The target is peptidoglycan-recognition protein 1 from Holotrichia diomphalia.

Target sequence: TRSGPDLCPTIISKRDWGGNAALRVGYTSKPLERVVIHHTVTPECANEARCSSRMVSMQNYHMDELGYDDISYNFVIGGDGRVYEGVGWHKKGSHSPGWDSQSIGIAFIGDFTNKLPSREMLDAAKDLIVCAIELGELTRGYKLLGARNVKATKSPGDKLYREIQNWEGFTRRP

Starting nanobody, numbered sequentially along its chain: DVQLVESGGGLVQAGGSLRLSCAASGFTFSTYAMYWGRQAPGKGREWVSGISAFTGRTAYASSVKGRFTISRDNAKNTLYLQMNNLKPEDTALYYCARLDVGYGGYSSNFYWGQGTQVTVSS

The two are predicted to dock like this:
């Protein structure tokens, strides 16, 4: 029920980055109460063409090798500072077993164990979260978690994990 | 308590300029997208402009695009609207706003300031 100007970051659609359709779609009820931050531990990308290629490779791996119905994340942040649609809004990801139907999964392309994503990447993710609230996709009192808080993983990497601890809504308790 | 206090309105000749300010308090200004709206006499409230919290993305109503510029200073918790080439049809009470997306399924509403009057004479 948003009536103001559209301030959401531009989201590169699945079609625009060359993604395949999902095999099956699970839906979620909005608003969701959680955001889970991941990193992909894949090579970085610095422009739309390279980030689109990374998205295609990631989707193929998730579907062909891991047996998922689609790419695992709701949204992915490229090193070019753009937001790439994964499964998108209202749809269940495959990023955090037991939490997929109750969260938005956002992944940063790269390995952020020993370095931070760029300011552009961090700001894009934060504006995406603000946009999610404004669209009614996410509650204002949401919980922000790293993947390590909801499964046995080091994701989103130590440096990014330390960074997100300073973000609004951060909690270790899902 | 959330407070939004607008200032900088006044009487100006057509073709003139004004700069509106909105002082924000009672919330973490830097984490909210911020908006300007206006209401002309006898008309409903309409959106004028918005600016995102982090990347600084802006949007404008078609009627003001190219003439108005929204900006923010997070260090001062202040939102601005630079209005150039003003026209009599810009005469309105101007409000700043923050979206108030309710918890638990409440309808979306805005927190509005008291407004500042802009009057453009021909």
């Amino acid at each position: 029920t948003r009536s103001g100007p559209d301030l959401c970051p531009t989201i590169i659609s699945k079609r625009d980055w060359g993604g395949n359709a999902a095999l099956r779609v699970g839906y979620t009820s909005k608003p969701l109460e959680r955001v889970v931050i991941h990193h992909t531990v894949t090579p970085e990308c610095a422009n739309e063409a390279r980030c689109s290629s990374r998205m295609v490779s990631m989707q193929n791996y998730h579907m062909d090798e891991l047996g998922y119905d689609d790419i695992s994340y709701n949204f992915v942040i490229g090193g070019d500072g753009r937001v790439y649609e994964g499964v998108g809004w209202h749809k269940k990801g495959s990023h955090s077993p037991g939490w997929d139907s109750q969260s938005i999964g956002i992944a940063f392309i790269g390995d952020f164990t020993n370095k931070l994503p760029s300011r552009e990447m961090l700001d894009a993710a934060k504006d995406l979260i603000v946009c999610a609230i404004e669209l009614g996709e996410l509650t204002r009192g949401y919980k922000l978690l790293g993947a390590r808080n909801v499964k046995a993983t080091k994701s989103p990497g130590d440096k990014l994990y330390r960074e997100i601890q300073n973000w609004e809504g951060f909690t270790r308790r899902p | 308590d959330v407070q939004l206090v607008e200032s900088g309105g006044g009487l100006v000749q057509a073709g003139g300029s004004l700069r509106l300010s909105c002082a924000a308090s009672g919330f973490t200004f830097s984490t909210y997208a911020m908006y300007w709206g206006r209401q002309a006499p006898g008309k409903g409230r309409e959106w004028v402009s918005g600016i995102s919290a982090f990347t600084g993305r802006t949007a404008y109503a078609s009627s003001v695009k190219g003439r108005f510029t929204i900006s923010r200073d997070n260090a001062k918790n202040t939102l601005y609207l630079q209005m150039n080439n003003l026209k009599p049809e810009d005469t309105a009470l101007y409000y700043c706003a923050r979206l108030d997306v309710g918890y638990g399924g409440y309808s979306s509403n805005f927190y509005w300031g008291q407004g500042t009057q802009v009057t453009v004479s021909s």

Every structure and outcome here is a computed prediction rather than an experimental measurement.

Our first candidate carries F54H, in the binder's CDR2, and its predicted affinity is lower. Phe54 lies against the target's helical residues Asp123, Lys126, Asp127 and Val130. Histidine keeps the charged neighbours but loses Val130, suggesting that a smaller, more polar ring covers this hydrophobic spot less well. The starting design remains the parent, the design we edit and compare against.

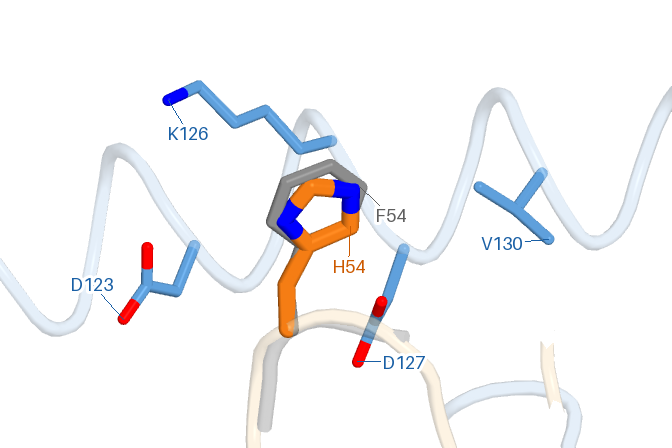
F54H, with the old side chain in gray, the new one in orange, and target residues Asp123, Lys126, Asp127 and Val130 in blue. Throughout, dashed lines are the polar contacts of just the one model drawn; the text counts only contacts that most of the models share.

Next comes R57M, also in CDR2, which is favored by the calculation. Arg57 touches the target's Leu7 and hydrogen-bonds to the backbone of Cys8. Methionine gives up that bond and rests against both residues, so nonpolar contact may repay the loss in this setting. This becomes the parent.

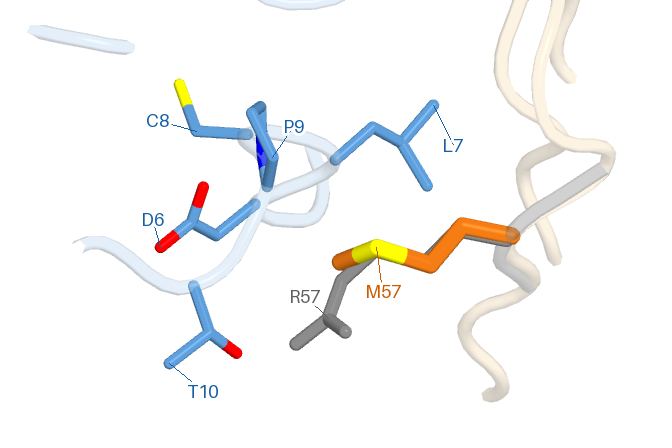
R57M beside the target loop from Asp6 to Thr10.

Pairing M57R with Y103E, in CDR3, gives much lower predicted affinity. Arginine trades the packing against target Cys8 for hydrogen bonds to its backbone and to Thr10, while binder position 103 has no stable contact before or after. Binder Val101 and Phe110 also lose target Glu134 and Gly4, respectively. Undoing the previous gain probably contributes, but we cannot assign the whole drop to either edit.

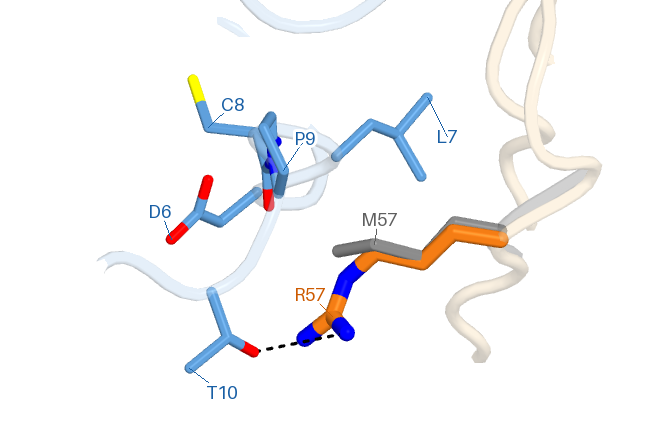
M57R with target residues Leu7, Cys8, Pro9 and Thr10.

With V101A and F110W, both in CDR3, predicted affinity is about the same. Alanine still reaches target Glu134 and adds Ile133, while tryptophan meets target Pro5 where phenylalanine met Ser3 and Gly4. The contacts shift without evident benefit, and we keep the parent.

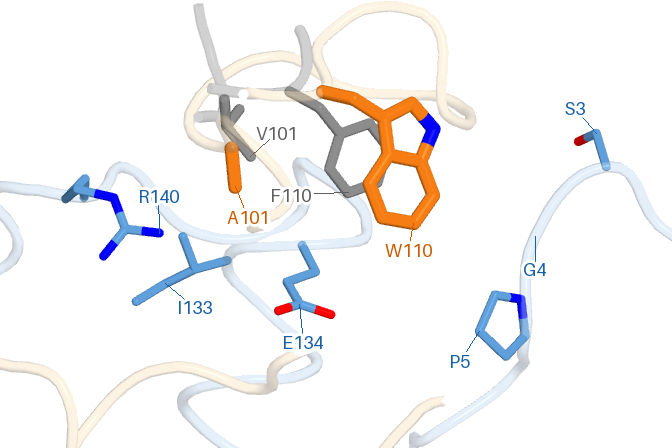
V101A and F110W with target residues Ser3, Gly4, Pro5, Ile133 and Glu134.

A33K, in CDR1, is neither favored nor disfavored by the calculation. Alanine only grazes the target's Leu7, Val130 and Glu134. Lysine settles against them, forms a salt bridge with Glu134 and hydrogen-bonds to the Asp6 backbone. But binder Tyr35 loses its hydrogen bond to that glutamate, and binder Leu99 loses contact with it, so gains and losses may cancel. Alanine stays.

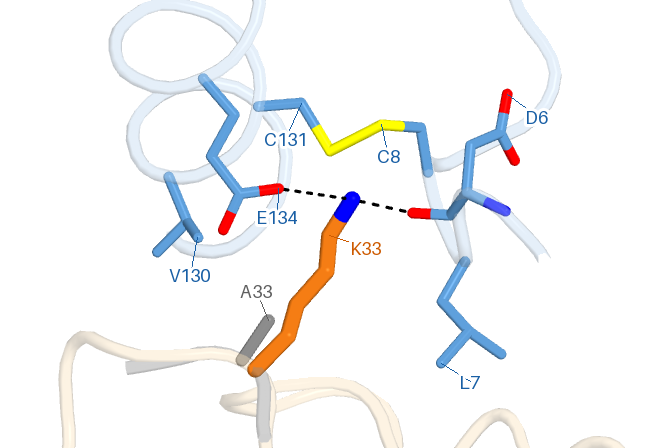
A33K among target residues Asp6, Leu7, Val130 and Glu134.

The candidate with A53G, in CDR2, is expected to be a much weaker binder. Ala53 hydrogen-bonds through its backbone to target Asp127; with glycine, the binder cannot be placed reliably. Glycine may make the loop too flexible, though we have no trustworthy new contacts to check.

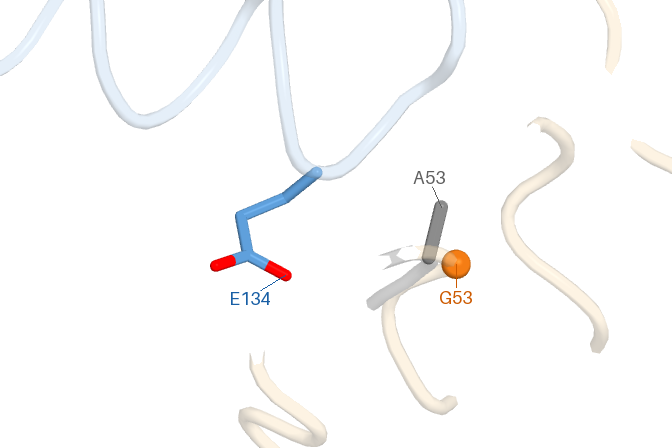
A53G with target Glu134, the old binder laid onto the new pose.

Combining T55S in CDR2 with L99A in CDR3 leaves predicted affinity essentially unchanged. Serine preserves threonine's hydrogen bonds to target Asp127 but loses the packing against it and Asp123. Alanine, like leucine, touches target Glu134. The hydroxyl at binder position 55 may matter more than the methyl. Neither edit is kept.

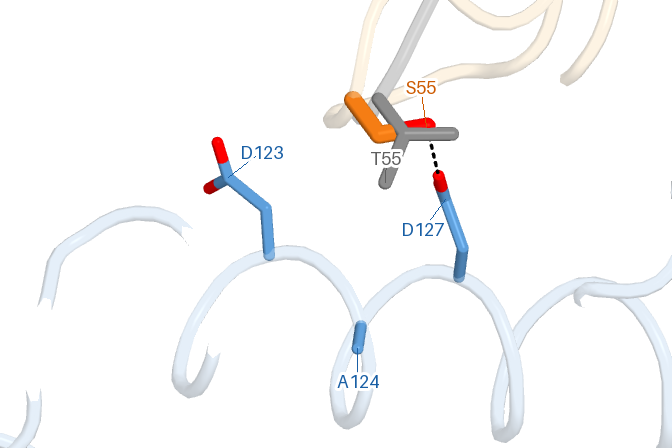
T55S beside target residues Asp123, Ala124 and Asp127.

Now take A33N with Y103E: predicted affinity is higher. Where alanine made only glancing contact, Asn33 fits against target Leu7 and Glu134 and hydrogen-bonds to the glutamate. Binder Tyr35 keeps its own bond to Glu134 and now packs against it too. Binder Glu103, like the tyrosine it replaces, finds no lasting partner. A compact amide donating to a carboxylate is the plausible explanation, but the edits are not tested separately. Both go into the parent.

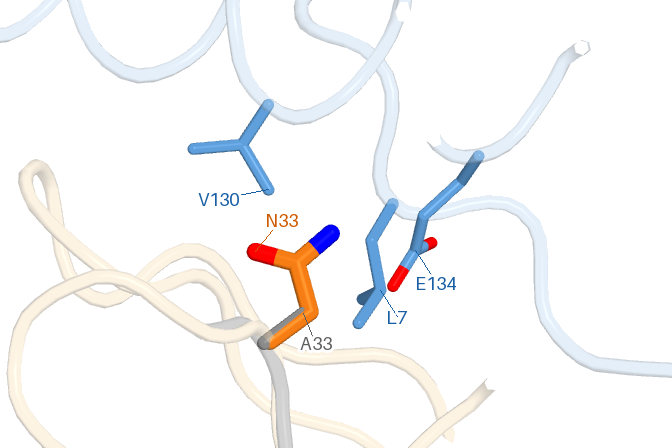
A33N among target residues Leu7, Val130 and Glu134.

On this parent, M57R plus the CDR3 edit G102S makes little difference to predicted affinity. Methionine lies along target Leu7, Cys8 and Pro9; arginine hydrogen-bonds to the Leu7 and Cys8 backbone and forms a salt bridge with Asp127. Perhaps offsetting this, binder Phe54 loses target Asp123 and Asp127. Binder position 102 makes no consistent contact either way, and the parent stands.

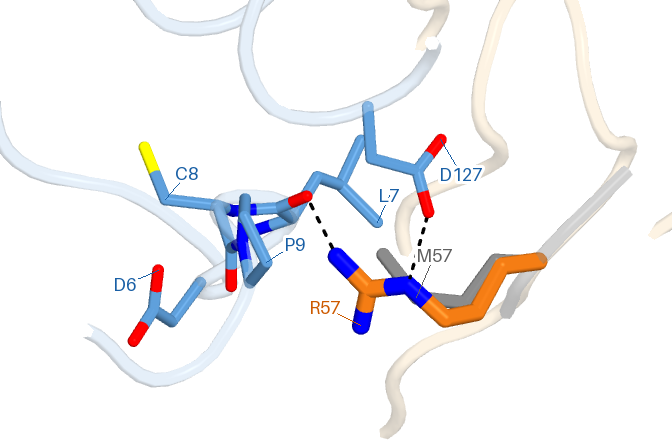
M57R with target residues Leu7, Cys8, Pro9 and Asp127, the old binder laid onto the new pose.

Y35N, in CDR1, is strongly disfavored by the calculation. Tyr35 spans two parts of the target, touching Pro5 and Leu7 in the loop and hydrogen-bonding to Glu134 on the helix. With asparagine, no dependable binding arrangement emerges. Presumably the short amide can replace neither the ring's surface nor its reach.

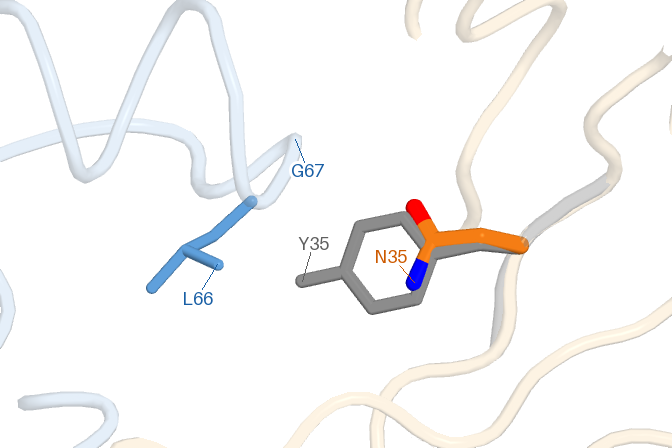
Y35N with target residues Leu66 and Gly67, the old binder overlaid on the new pose.

For T55S with L99F, predicted affinity stays about level. Serine again keeps the hydrogen bonds to target Asp127. Phenylalanine retains leucine's contact with target Glu134 and adds Arg2, while binder Val101 and Tyr106 lose target Glu134 and Lys30, respectively. This looks like an even exchange, and we take neither edit.

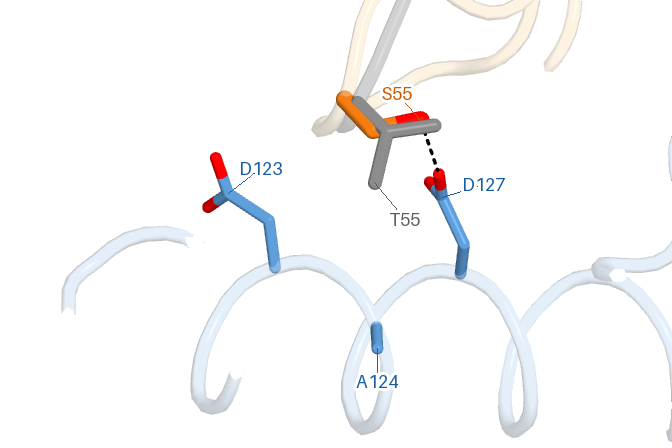
T55S alongside the target's Asp123, Ala124 and Asp127.

With M57R alone, the candidate is expected to be a slightly stronger binder. Arginine again exchanges packing on target Cys8 and Pro9 for bonds to the loop backbone and the Asp127 salt bridge. Binder Phe54 shifts from the target's aspartates to Glu168. Methionine was preferred before Asn33 and Glu103 arrived, when arginine made no such bridge, so arginine's value may depend on reaching Asp127. We carry it forward.

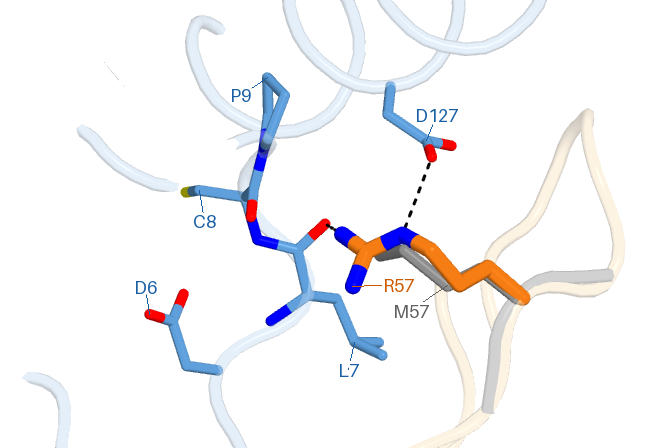
M57R with target Asp6 through Pro9 and Asp127, the old binder overlaid on the new pose.

V101A by itself lowers predicted affinity. Both side chains touch target Glu134, so the local contacts explain little. Farther away, binder Thr55 loses target Lys126, and binder Arg57 and Gly105 lose hydrogen bonds to target Cys8 and Lys30, respectively. Valine may steady this particular pose, since alanine was tolerated alongside F110W in an earlier parent.

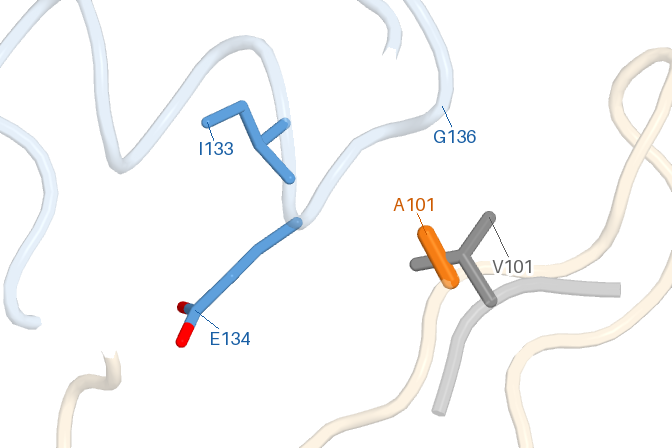
V101A near target residues Ile133, Glu134 and Gly136.

The calculation slightly disfavors G104W, in CDR3. Despite its size, tryptophan only brushes target Lys30 and Pro31, as glycine did. Binder Tyr35 and Phe110 gain contacts near the target's N-terminus, which does not explain the decline. The loop may prefer glycine's flexibility.

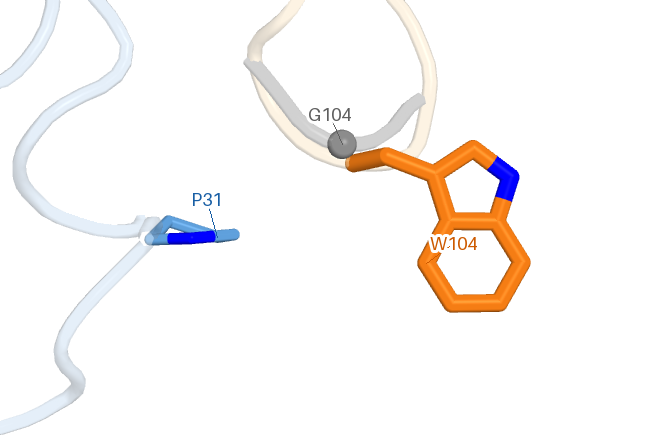
G104W with target Pro31.

With A53W, predicted affinity hardly moves. Tryptophan keeps alanine's contact with target Val130 and extends to Glu168. Meanwhile, binder Thr31 loses that glutamate, Tyr32 loses its hydrogen bond to target Arg140, and Asn33 stops packing against target Glu134. CDR2 seems to gain at CDR1's expense, and the parent is unchanged.

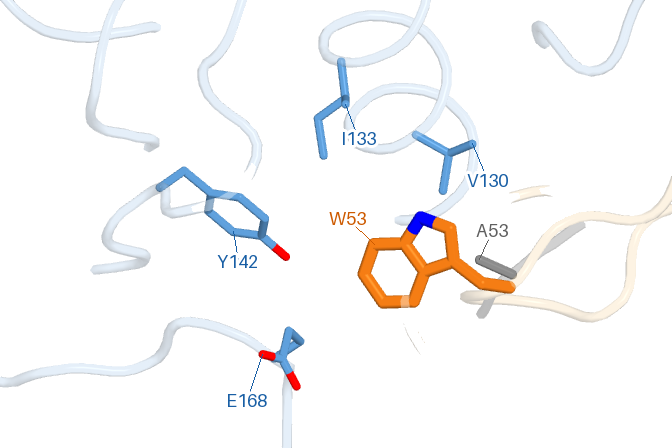
A53W among target residues Val130, Ile133, Tyr142 and Glu168.

The candidate carrying only T55S is expected to bind about as well as the parent. Serine gives up packing against target Asp123, Lys126 and Asp127 but still hydrogen-bonds to Asp127, and binder Phe54 returns to those aspartates. This supports the idea that the hydroxyl does the main work. Threonine stays.

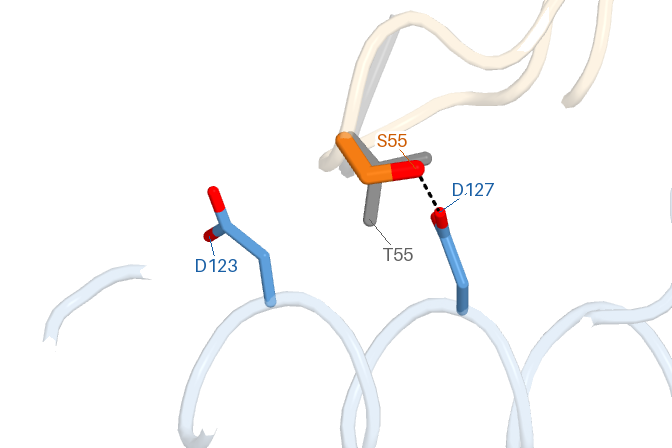
T55S with target residues Asp123 and Asp127, the old binder laid onto the new pose.

With A53L, predicted affinity is far lower. Alanine sits against target Val130, whereas leucine yields no reliable model of the complex. Size alone cannot be the reason, because tryptophan was tolerated. Leucine's branched shape may fit poorly, but the contacts cannot tell us.

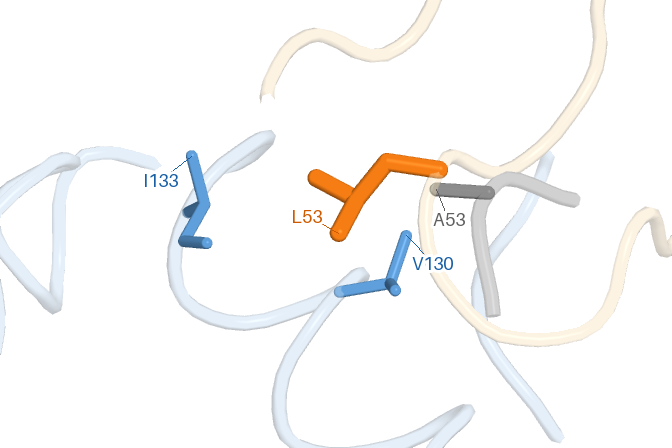
A53L near target residues Val130 and Ile133.

The best design overall is therefore the parent carrying A33N and Y103E, with position 57 back at its original arginine. Its interface is modelled with confidence, and it is expected to be a much stronger binder than the starting nanobody.

Final sequence: DVQLVESGGGLVQAGGSLRLSCAASGFTFSTYNMYWGRQAPGKGREWVSGISAFTGRTAYASSVKGRFTISRDNAKNTLYLQMNNLKPEDTALYYCARLDVGEGGYSSNFYWGQGTQVTVSS

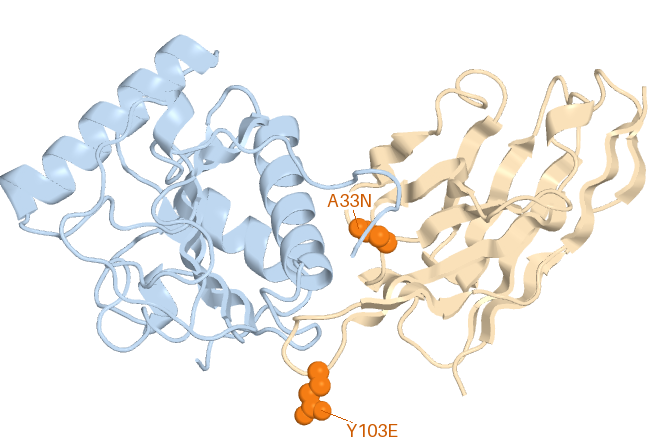
The final complex, with the target in pale blue, the binder in pale orange, and the A33N and Y103E side chains as orange spheres.

So what does this target want? The predictions favor a binder that spans its N-terminal loop and the helix bearing Asp127, Val130 and Glu134, offering hydrogen-bond donors to the acids and nonpolar surface to the residues around them. In CDR1, that means Tyr35 and Asn33 sharing target Glu134, remembering that asparagine's gain is seen only together with binder Glu103. In CDR2, it means alanine at 53 and phenylalanine at 54 against target Val130, and a small hydroxyl side chain at 55 joining Ser52 at target Asp127. Binder position 57 accepts methionine or arginine, with arginine slightly ahead in the setting where it reaches that aspartate. Around this core, binder Tyr32 meets target Arg140, Trp47 covers target Ser3 to Pro5, and Val101 is best kept against target Glu134.

The predictions argue most strongly against asparagine at binder position 35 and glycine or leucine at 53, plainly against histidine at 54, and mildly against tryptophan at 104. They also show little reward for a larger side chain whose new contacts displace those its neighbours already make.